Student: The target is a zinc-finger domain-containing protein from Microbacteriaceae.

Target sequence: MSDAAITELVLDTDPYLSCDDCFDQADEMIEAFLAETSTLSEAFRVHLRGCQACCEEALSLAEIVAPEYGMNPDAVSAQLQQLVRG

Starting binder sequence: MEEIRRAVERIVEISEEVFRESSLKGRRLRLKLVAAAKRNLEAVERGDPDARRRLKLAARHAARLAAREIEKEGGSPERIELLYLALEVIERL

Co-folded model of the target and the binder:
């Protein structure tokens, strides 16, 4: 039953980000996401799934700047949460 | 409120200098964060309680940005000023 699930978790392990690494990437990742030029990197998504504080910060950042991109903050937040879950 | 307004307006004035030397990737978003802070300040002055929360969160992000830049590249006068202005906004909200 869980062999495929265990394998998937192992295969998703890129080098782990520290919280500082995640913060250093967040502006770039959210900028690319809002500009629709890229999806989130796997390492960034994995960190946000495992770190509530970094996830909340990334969601807040996207929500706050969404109007400057002409986007609805609630829609952006929901979309980002979905991408994080993957 | 007047002190928060002065702090945010000063952040706007120095933001291009502070973010000039940061990573080119994400720089546009950092400038938009500053613009969003100004927009939310105006909404706070109109009595929007959600804008108060958003302004506080924007200031928290700016303070951490300034702190990381100081740690990595040194405390230029503008980086130090941004840090203290952002912390003042957080404290007063």
């Amino acid at each position: 039953m869980s062999d495929a699930a265990i394998t998937e978790l192992v295969l998703d392990t890129d080098p782990y980000l520290s919280c500082d690494d995640c913060f250093d990437q967040a502006d770039e990742m959210i900028e690319a996401f809002l500009a629709e030029t890229s999806t989130l990197s796997e390492a960034f998504r994995v960190h946000l799934r495992g770190c509530q504080a970094c996830c909340e910060e990334a969601l807040s950042l996207a929500e706050i700047v969404a109007p400057e991109y002409g986007m609805n903050p609630d829609a952006v937040s929901a979309q980002l949460q979905q991408l994080v879950r993957g | 409120m007047e002190e928060i307004r002065r702090a945010v307006e000063r952040i706007v004035e120095i933001s291009e200098e502070v973010f000039r030397e940061s990573s080119l990737k994400g720089r546009r978003l950092r400038l938009k964060l500053v613009a969003a802070a100004k927009r939310n300040l105006e909404a706070v002055e109109r009595g929007d309680p959600d804008a108060r929360r958003r302004l506080k969160l924007a200031a928290r992000h700016a303070a951490r940005l300034a702190a990381r830049e100081i740690e990595k590249e040194g405390g230029s006068p503008e980086r130090i000023e941004l840090l203290y202005l952002a912390l003042e906004v957080i404290e007063r909200l």

Tutor: The structures and outcomes here all come from computational prediction, so real binding may differ.

Student: Trial 1 changes the binder's R to Y at position 39 and H to K at position 61. What happens?

Tutor: R39, in helix 2, forms a salt bridge with target E68. H61, in helix 3, rests against target F23 and L61 and hydrogen-bonds to D27. The variant is a far poorer predicted binder, with no reliable placement on the target. Tyrosine lacks the bridging charge and lysine lacks histidine's ring, so either could be responsible.

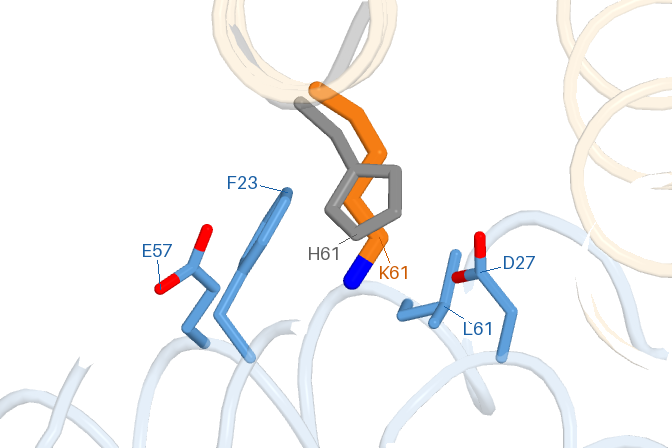
H to K at position 61, overlaid on the starting pose near target F23, D27, E57 and L61, with the old side chain gray, the new one orange and target residues blue. The close-ups each come from a single predicted structure, whose polar contacts are dashed; the text counts only contacts that most of the models share.

Student: Trial 2 combines N to Y at position 40, R to E at position 54 and L to F at position 65.

Tutor: Binder N40 has no consistent contact, R54 lies against target I64, and L65 touches target F23. Predicted binding is much poorer, and the arrangement becomes uncertain. Reversing a charge beside this acidic target is a plausible cause, though the two added rings could also matter.

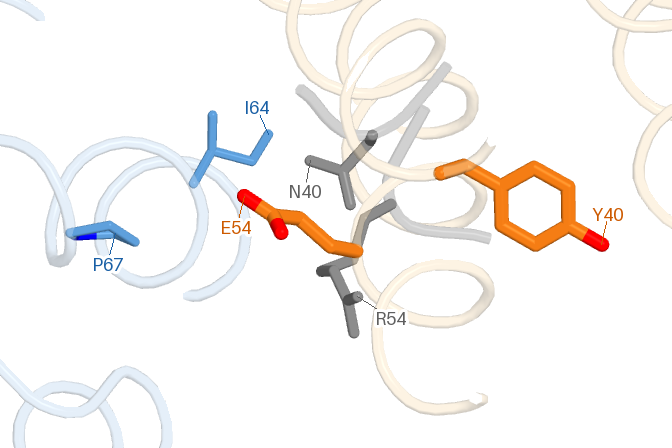
R to E at position 54 and N to Y at position 40, with target I64 and P67.

Student: What about trial 3, R to K at position 27 and R to L at position 68?

Tutor: Binder R27 only grazes target E31, whereas R68 packs against target D20, F23 and D24 and pairs its charge with both aspartates. This is a poorer predicted binder. K27 makes no lasting contact, and L68 keeps only F23. Other contacts shift too, but the lost salt bridges seem the likeliest cost.

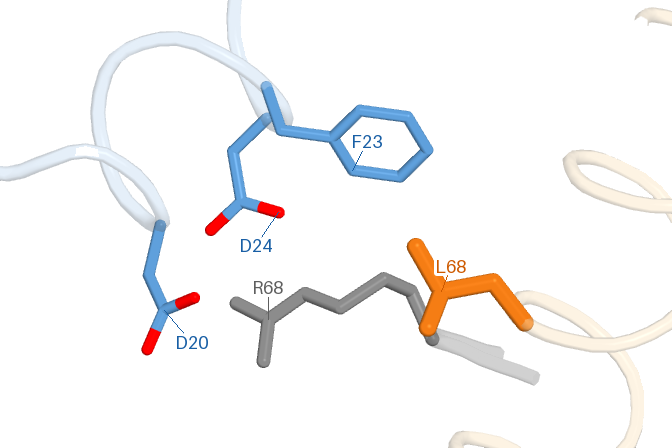
R to L at position 68, with target D20, F23 and D24.

Student: Trial 4 has K to E at position 32 and A to E at position 35.

Tutor: Both sit in helix 2, where K32 leans on target E68 and Y69, and A35 just brushes E68. The result is a much poorer predicted binder without a trustworthy pose. The new carboxylates probably repel target E68, although neither is tested alone.

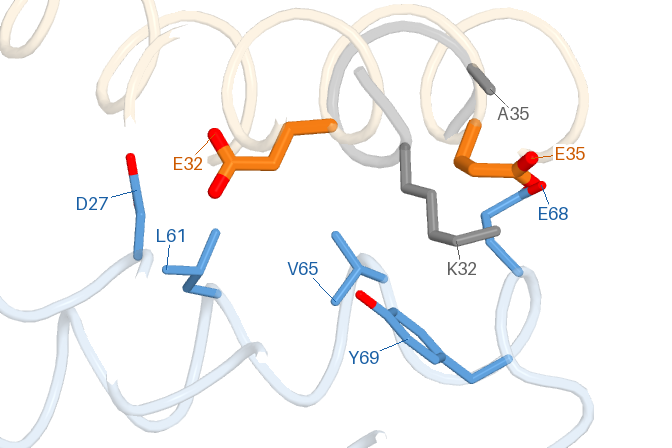
K to E at position 32 and A to E at position 35, overlaid on the starting pose near target D27, L61, V65, E68 and Y69.

Student: Trial 5 brings E to D at position 17 and L to I at position 57.

Tutor: Binder E17, in helix 1, has no regular contact, and L57, in helix 3, barely reaches target S60 and I64. This is a better predicted binder and becomes the current lead. D17 stays out of contact, while I57 packs against both target residues. Backbone hydrogen bonding to target E31 also moves from binder G26 to R28 and L29. Isoleucine's branched shape may fit more snugly, but the pair shares the credit.

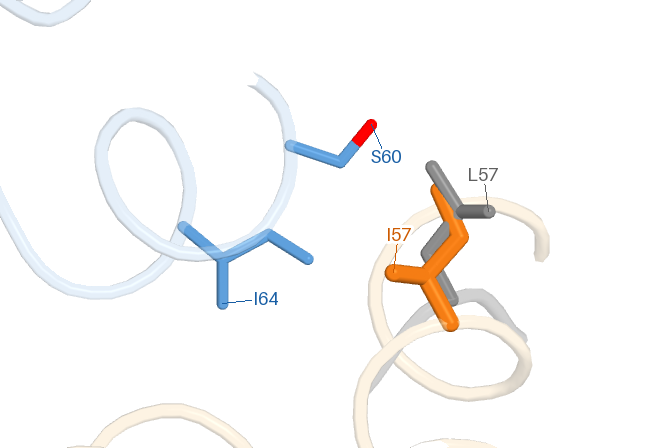
L to I at position 57, with target S60 and I64.

Student: Trial 6 applies an earlier set to the current lead: N to Y at position 40, R to E at position 54 and L to F at position 65.

Tutor: As before, binder N40 has no steady partner, R54 touches target I64, and L65 touches F23. Again it is a far poorer predicted binder with no dependable pose. The mutations at 17 and 57 evidently do not rescue this combination.

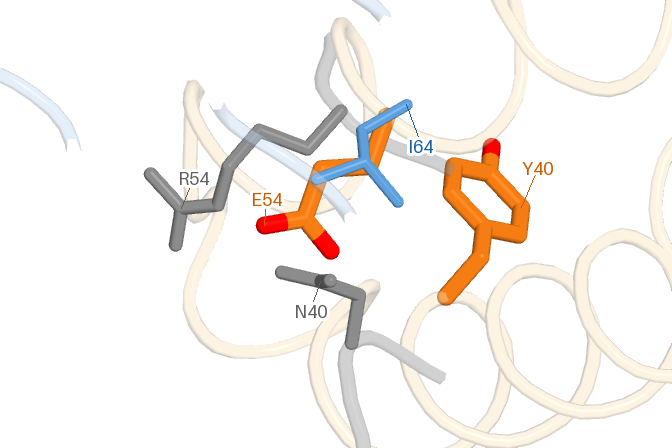
R to E at position 54 and N to Y at position 40, with target I64.

Student: And trial 7, R to K at position 39 with I to A at position 57?

Tutor: Binder R39 pairs with target E68, and I57 rests on target S60 and I64. Predicted binding is about the same, so the current lead stays. K39 preserves the salt bridge, suggesting that either positive side chain serves. A57 hardly reaches the target, but binder L33 and A58 now touch I64, perhaps compensating. Bulk at 57 therefore looks dispensable here.

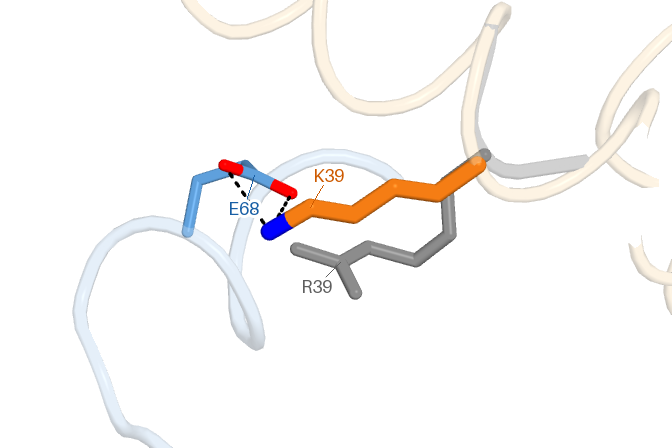
R to K at position 39, with target E68.

Student: Trial 8 makes L to M at position 24, R to K at position 30 and K to V at position 72.

Tutor: Binder loop residue L24 touches target D24, K72 forms a salt bridge with it, and R30 packs and pairs with target D27. The variant is a poorer predicted binder. M24 and V72 lose contact, while K30 touches D27 without the salt bridge. Weaker pairing with these aspartates probably contributes, and lysine does not always replace arginine.

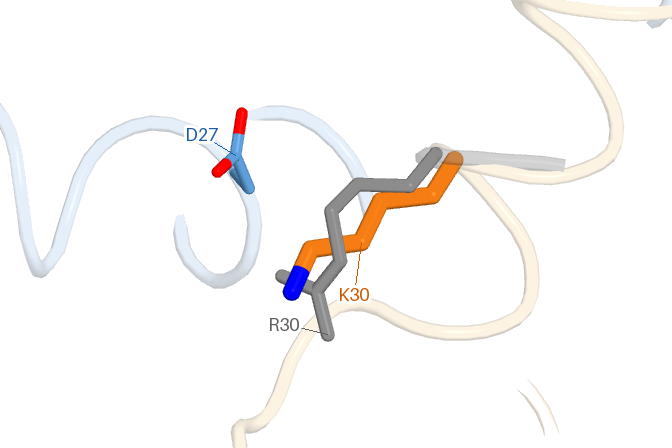
R to K at position 30, with target D27.

Student: Trial 9 is L to N at position 29 and R to V at position 64.

Tutor: Binder L29 nestles among target D27, I30, E31 and L61, with its backbone bonded to E31. R64 bridges to target D20 and E57, touches F23 and hydrogen-bonds to the C19 backbone. Predicted binding is far poorer, with no settled pose. Polar asparagine probably suits the partly hydrophobic pocket badly, and valine cannot form arginine's salt bridges.

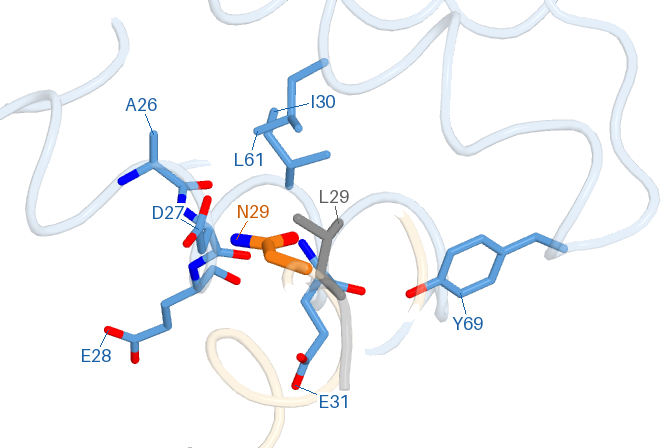
L to N at position 29, overlaid on the current lead's pose near target A26, D27, E28, I30, E31, L61 and Y69.

Student: How does trial 10 fare, with R to G at position 30 and L to E at position 65?

Tutor: Binder R30 pairs with target D27, and L65 lies on target F23. This is a much poorer predicted binder. G30 loses contact, and E65 brings negative charge close to D27. Attraction to that aspartate seems to give way to repulsion, and glycine may also loosen helix 2.

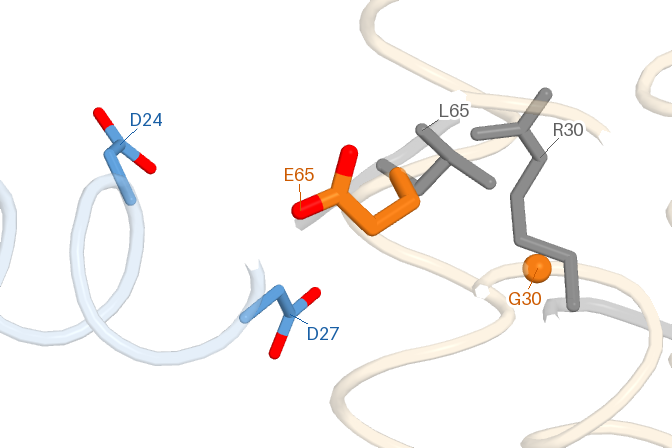
L to E at position 65 and R to G at position 30, with the old binder overlaid on the new pose near target D24 and D27.

Student: Trial 11 takes R to E at position 28, R to N at position 30 and R to A at position 64.

Tutor: Binder R28 bonds to target E31 through its backbone, R30 pairs with D27, and R64 engages C19, D20, F23 and E57. It comes out a poorer predicted binder. E28 rests against target E31, N30 hydrogen-bonds to D27, and A64 retains only F23. Lost charge pairing is the likely cost. A pose survives without R64, which casts more suspicion on N29 in trial 9.

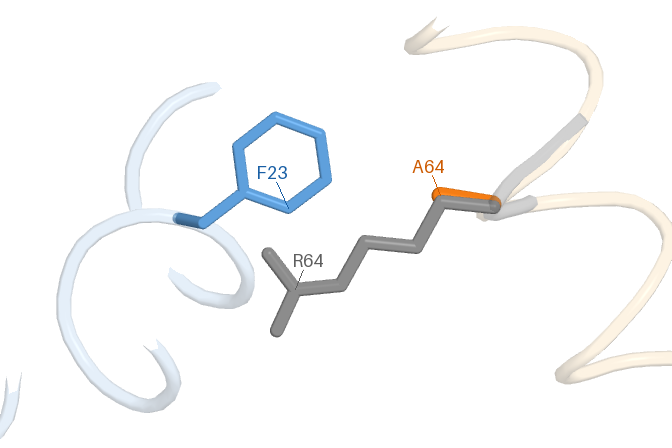
R to A at position 64, with the old binder overlaid on the new pose near target F23.

Student: Trial 12 pairs K to E at position 25 with R to K at position 64.

Tutor: Binder K25, in the loop, lies against target E28, while R64 forms salt bridges with target D20 and E57. Predicted binding is much poorer, and the placement is unreliable. Since even alanine at 64 allows a pose, I suspect repulsion between binder E25 and target E28, though K64 may contribute.

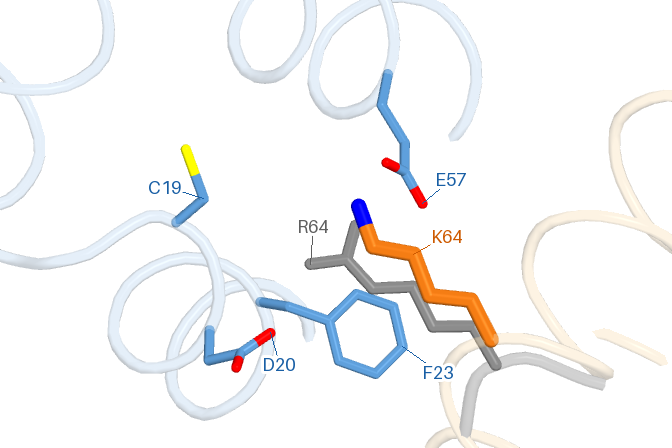
R to K at position 64, overlaid on the current lead's pose near target C19, D20, F23 and E57.

Student: In trial 13 it is R to K at position 39 and R to F at position 54.

Tutor: Binder R39 pairs with target E68, and R54 leans on target I64. The variant is a far poorer predicted binder, lacking a clear pose. K39 is tolerated in trial 7, so F54 is the likelier cause. With the glutamate variants, this suggests that position 54 favors arginine's charge or flexibility, despite its hydrophobic partner.

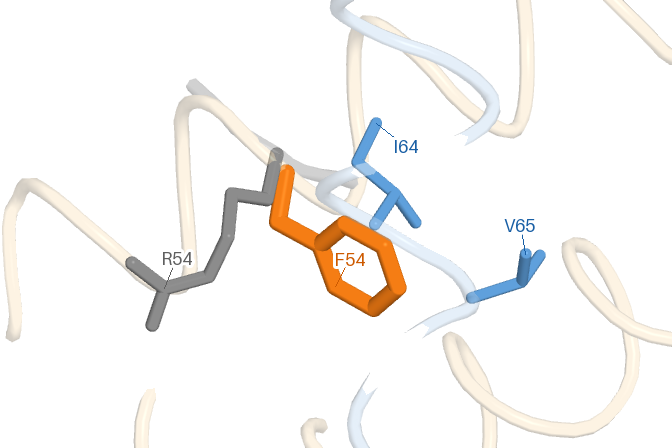
R to F at position 54, overlaid on the current lead's pose near target I64 and V65.

Student: Trial 14 involves L to A at position 29, H to Q at position 61 and I to R at position 80.

Tutor: Binder L29 fills the pocket by target I30 and L61, and H61 contacts target F23, D27 and L61. I80, in helix 4, has no stable target contact. This is a much poorer predicted binder whose position is unresolved. Alanine probably underfills the pocket, but losing histidine's ring or disturbing the fold with R80 could also matter.

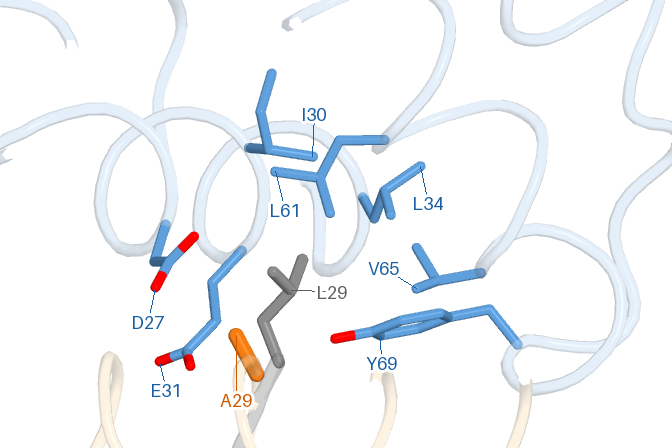
L to A at position 29, overlaid on the current lead's pose near target D27, I30, E31, L34, L61, V65 and Y69.

Student: Trial 15 uses R to A at position 28, L to K at position 29 and A to M at position 36.

Tutor: Binder R28 and L29 make backbone bonds to target E31, L29 occupies its pocket, and A36 sits by target I64 in the starting design. Predicted binding is far poorer, with no convincing pose. Methionine might crowd the interface. Still, asparagine, alanine and lysine at 29 all accompany a lost pose, suggesting a need for hydrophobic bulk.

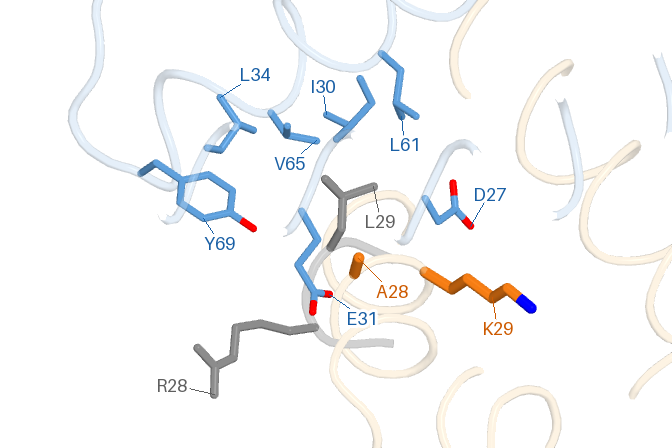
L to K at position 29 and R to A at position 28, overlaid on the current lead's pose near target D27, I30, E31, L34, L61, V65 and Y69.

Student: Trial 16 introduces A to V at position 63, L to F at position 65 and I to V at position 90.

Tutor: Binder A63 and I90 have no persistent target contact, and L65 touches F23. This is a better predicted binder and becomes the current lead. Neither valine engages the target, but F65 spreads across target F23, D27 and L61. Binder G26 regains its backbone bond to E31, although binder E69 now nears the like-charged D27. The broader ring plausibly helps, though the valines may act indirectly. The losses in trials 2 and 6 thus point more toward Y40 or E54.

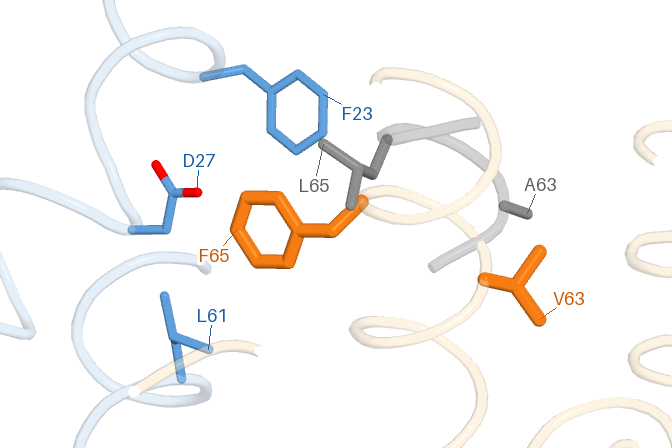
L to F at position 65 and A to V at position 63, with target F23, D27 and L61.

Student: Trial 17 has G to A at position 26, I to Q at position 57 and R to E at position 68.

Tutor: Binder G26 bonds to target E31 through its backbone, and I57 touches I64. R68 now pairs with target D27, rests on F23 and hydrogen-bonds to the F23 and D24 backbone. The result is a much poorer predicted binder. A26 touches target D27 and E28 instead, and Q57 keeps I64. Binder E68 still touches F23 but sits near negatively charged D24, making repulsion a likely contributor.

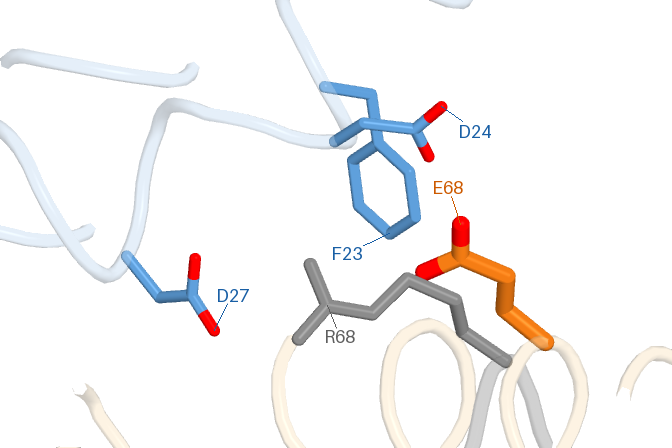
R to E at position 68, with target F23, D24 and D27.

Student: Which design is best overall?

Tutor: The design from trial 16 is a far better predicted binder than the start, with a confidently modelled interface. It carries D17, I57, V63, F65 and V90.

Final sequence: MEEIRRAVERIVEISEDVFRESSLKGRRLRLKLVAAAKRNLEAVERGDPDARRRLKIAARHAVRFAAREIEKEGGSPERIELLYLALEVVERL

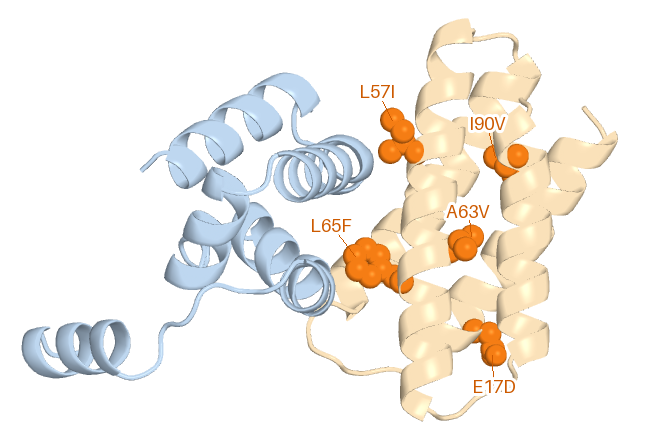
The final complex, with the target pale blue, the binder pale orange and side chains that differ from the start as orange spheres.

Student: What does this target want from a binder?

Tutor: The predictions favor hydrophobic packing surrounded by positive charge, presented by helices 2 and 3. Binder L29 and L33 cover the patch around target L61 and V65, while F65 lays a ring against F23 and L61. H61 is worth keeping beside it, and position 57, by target I64, accommodates isoleucine or alanine.

Around that center, they favor arginine at binder positions 30 and 68 for target D27, at 64 for E57 and at 54 beside I64. Lysine suits 25, near target E28, and 32, near E68, while either arginine or lysine at 39 pairs with E68.

They disfavor small or polar residues at 29, lost salt bridges, and acidic residues at 25, 32, 35, 54, 65 or 68. Because the mutations come in groups, each preference remains an inference.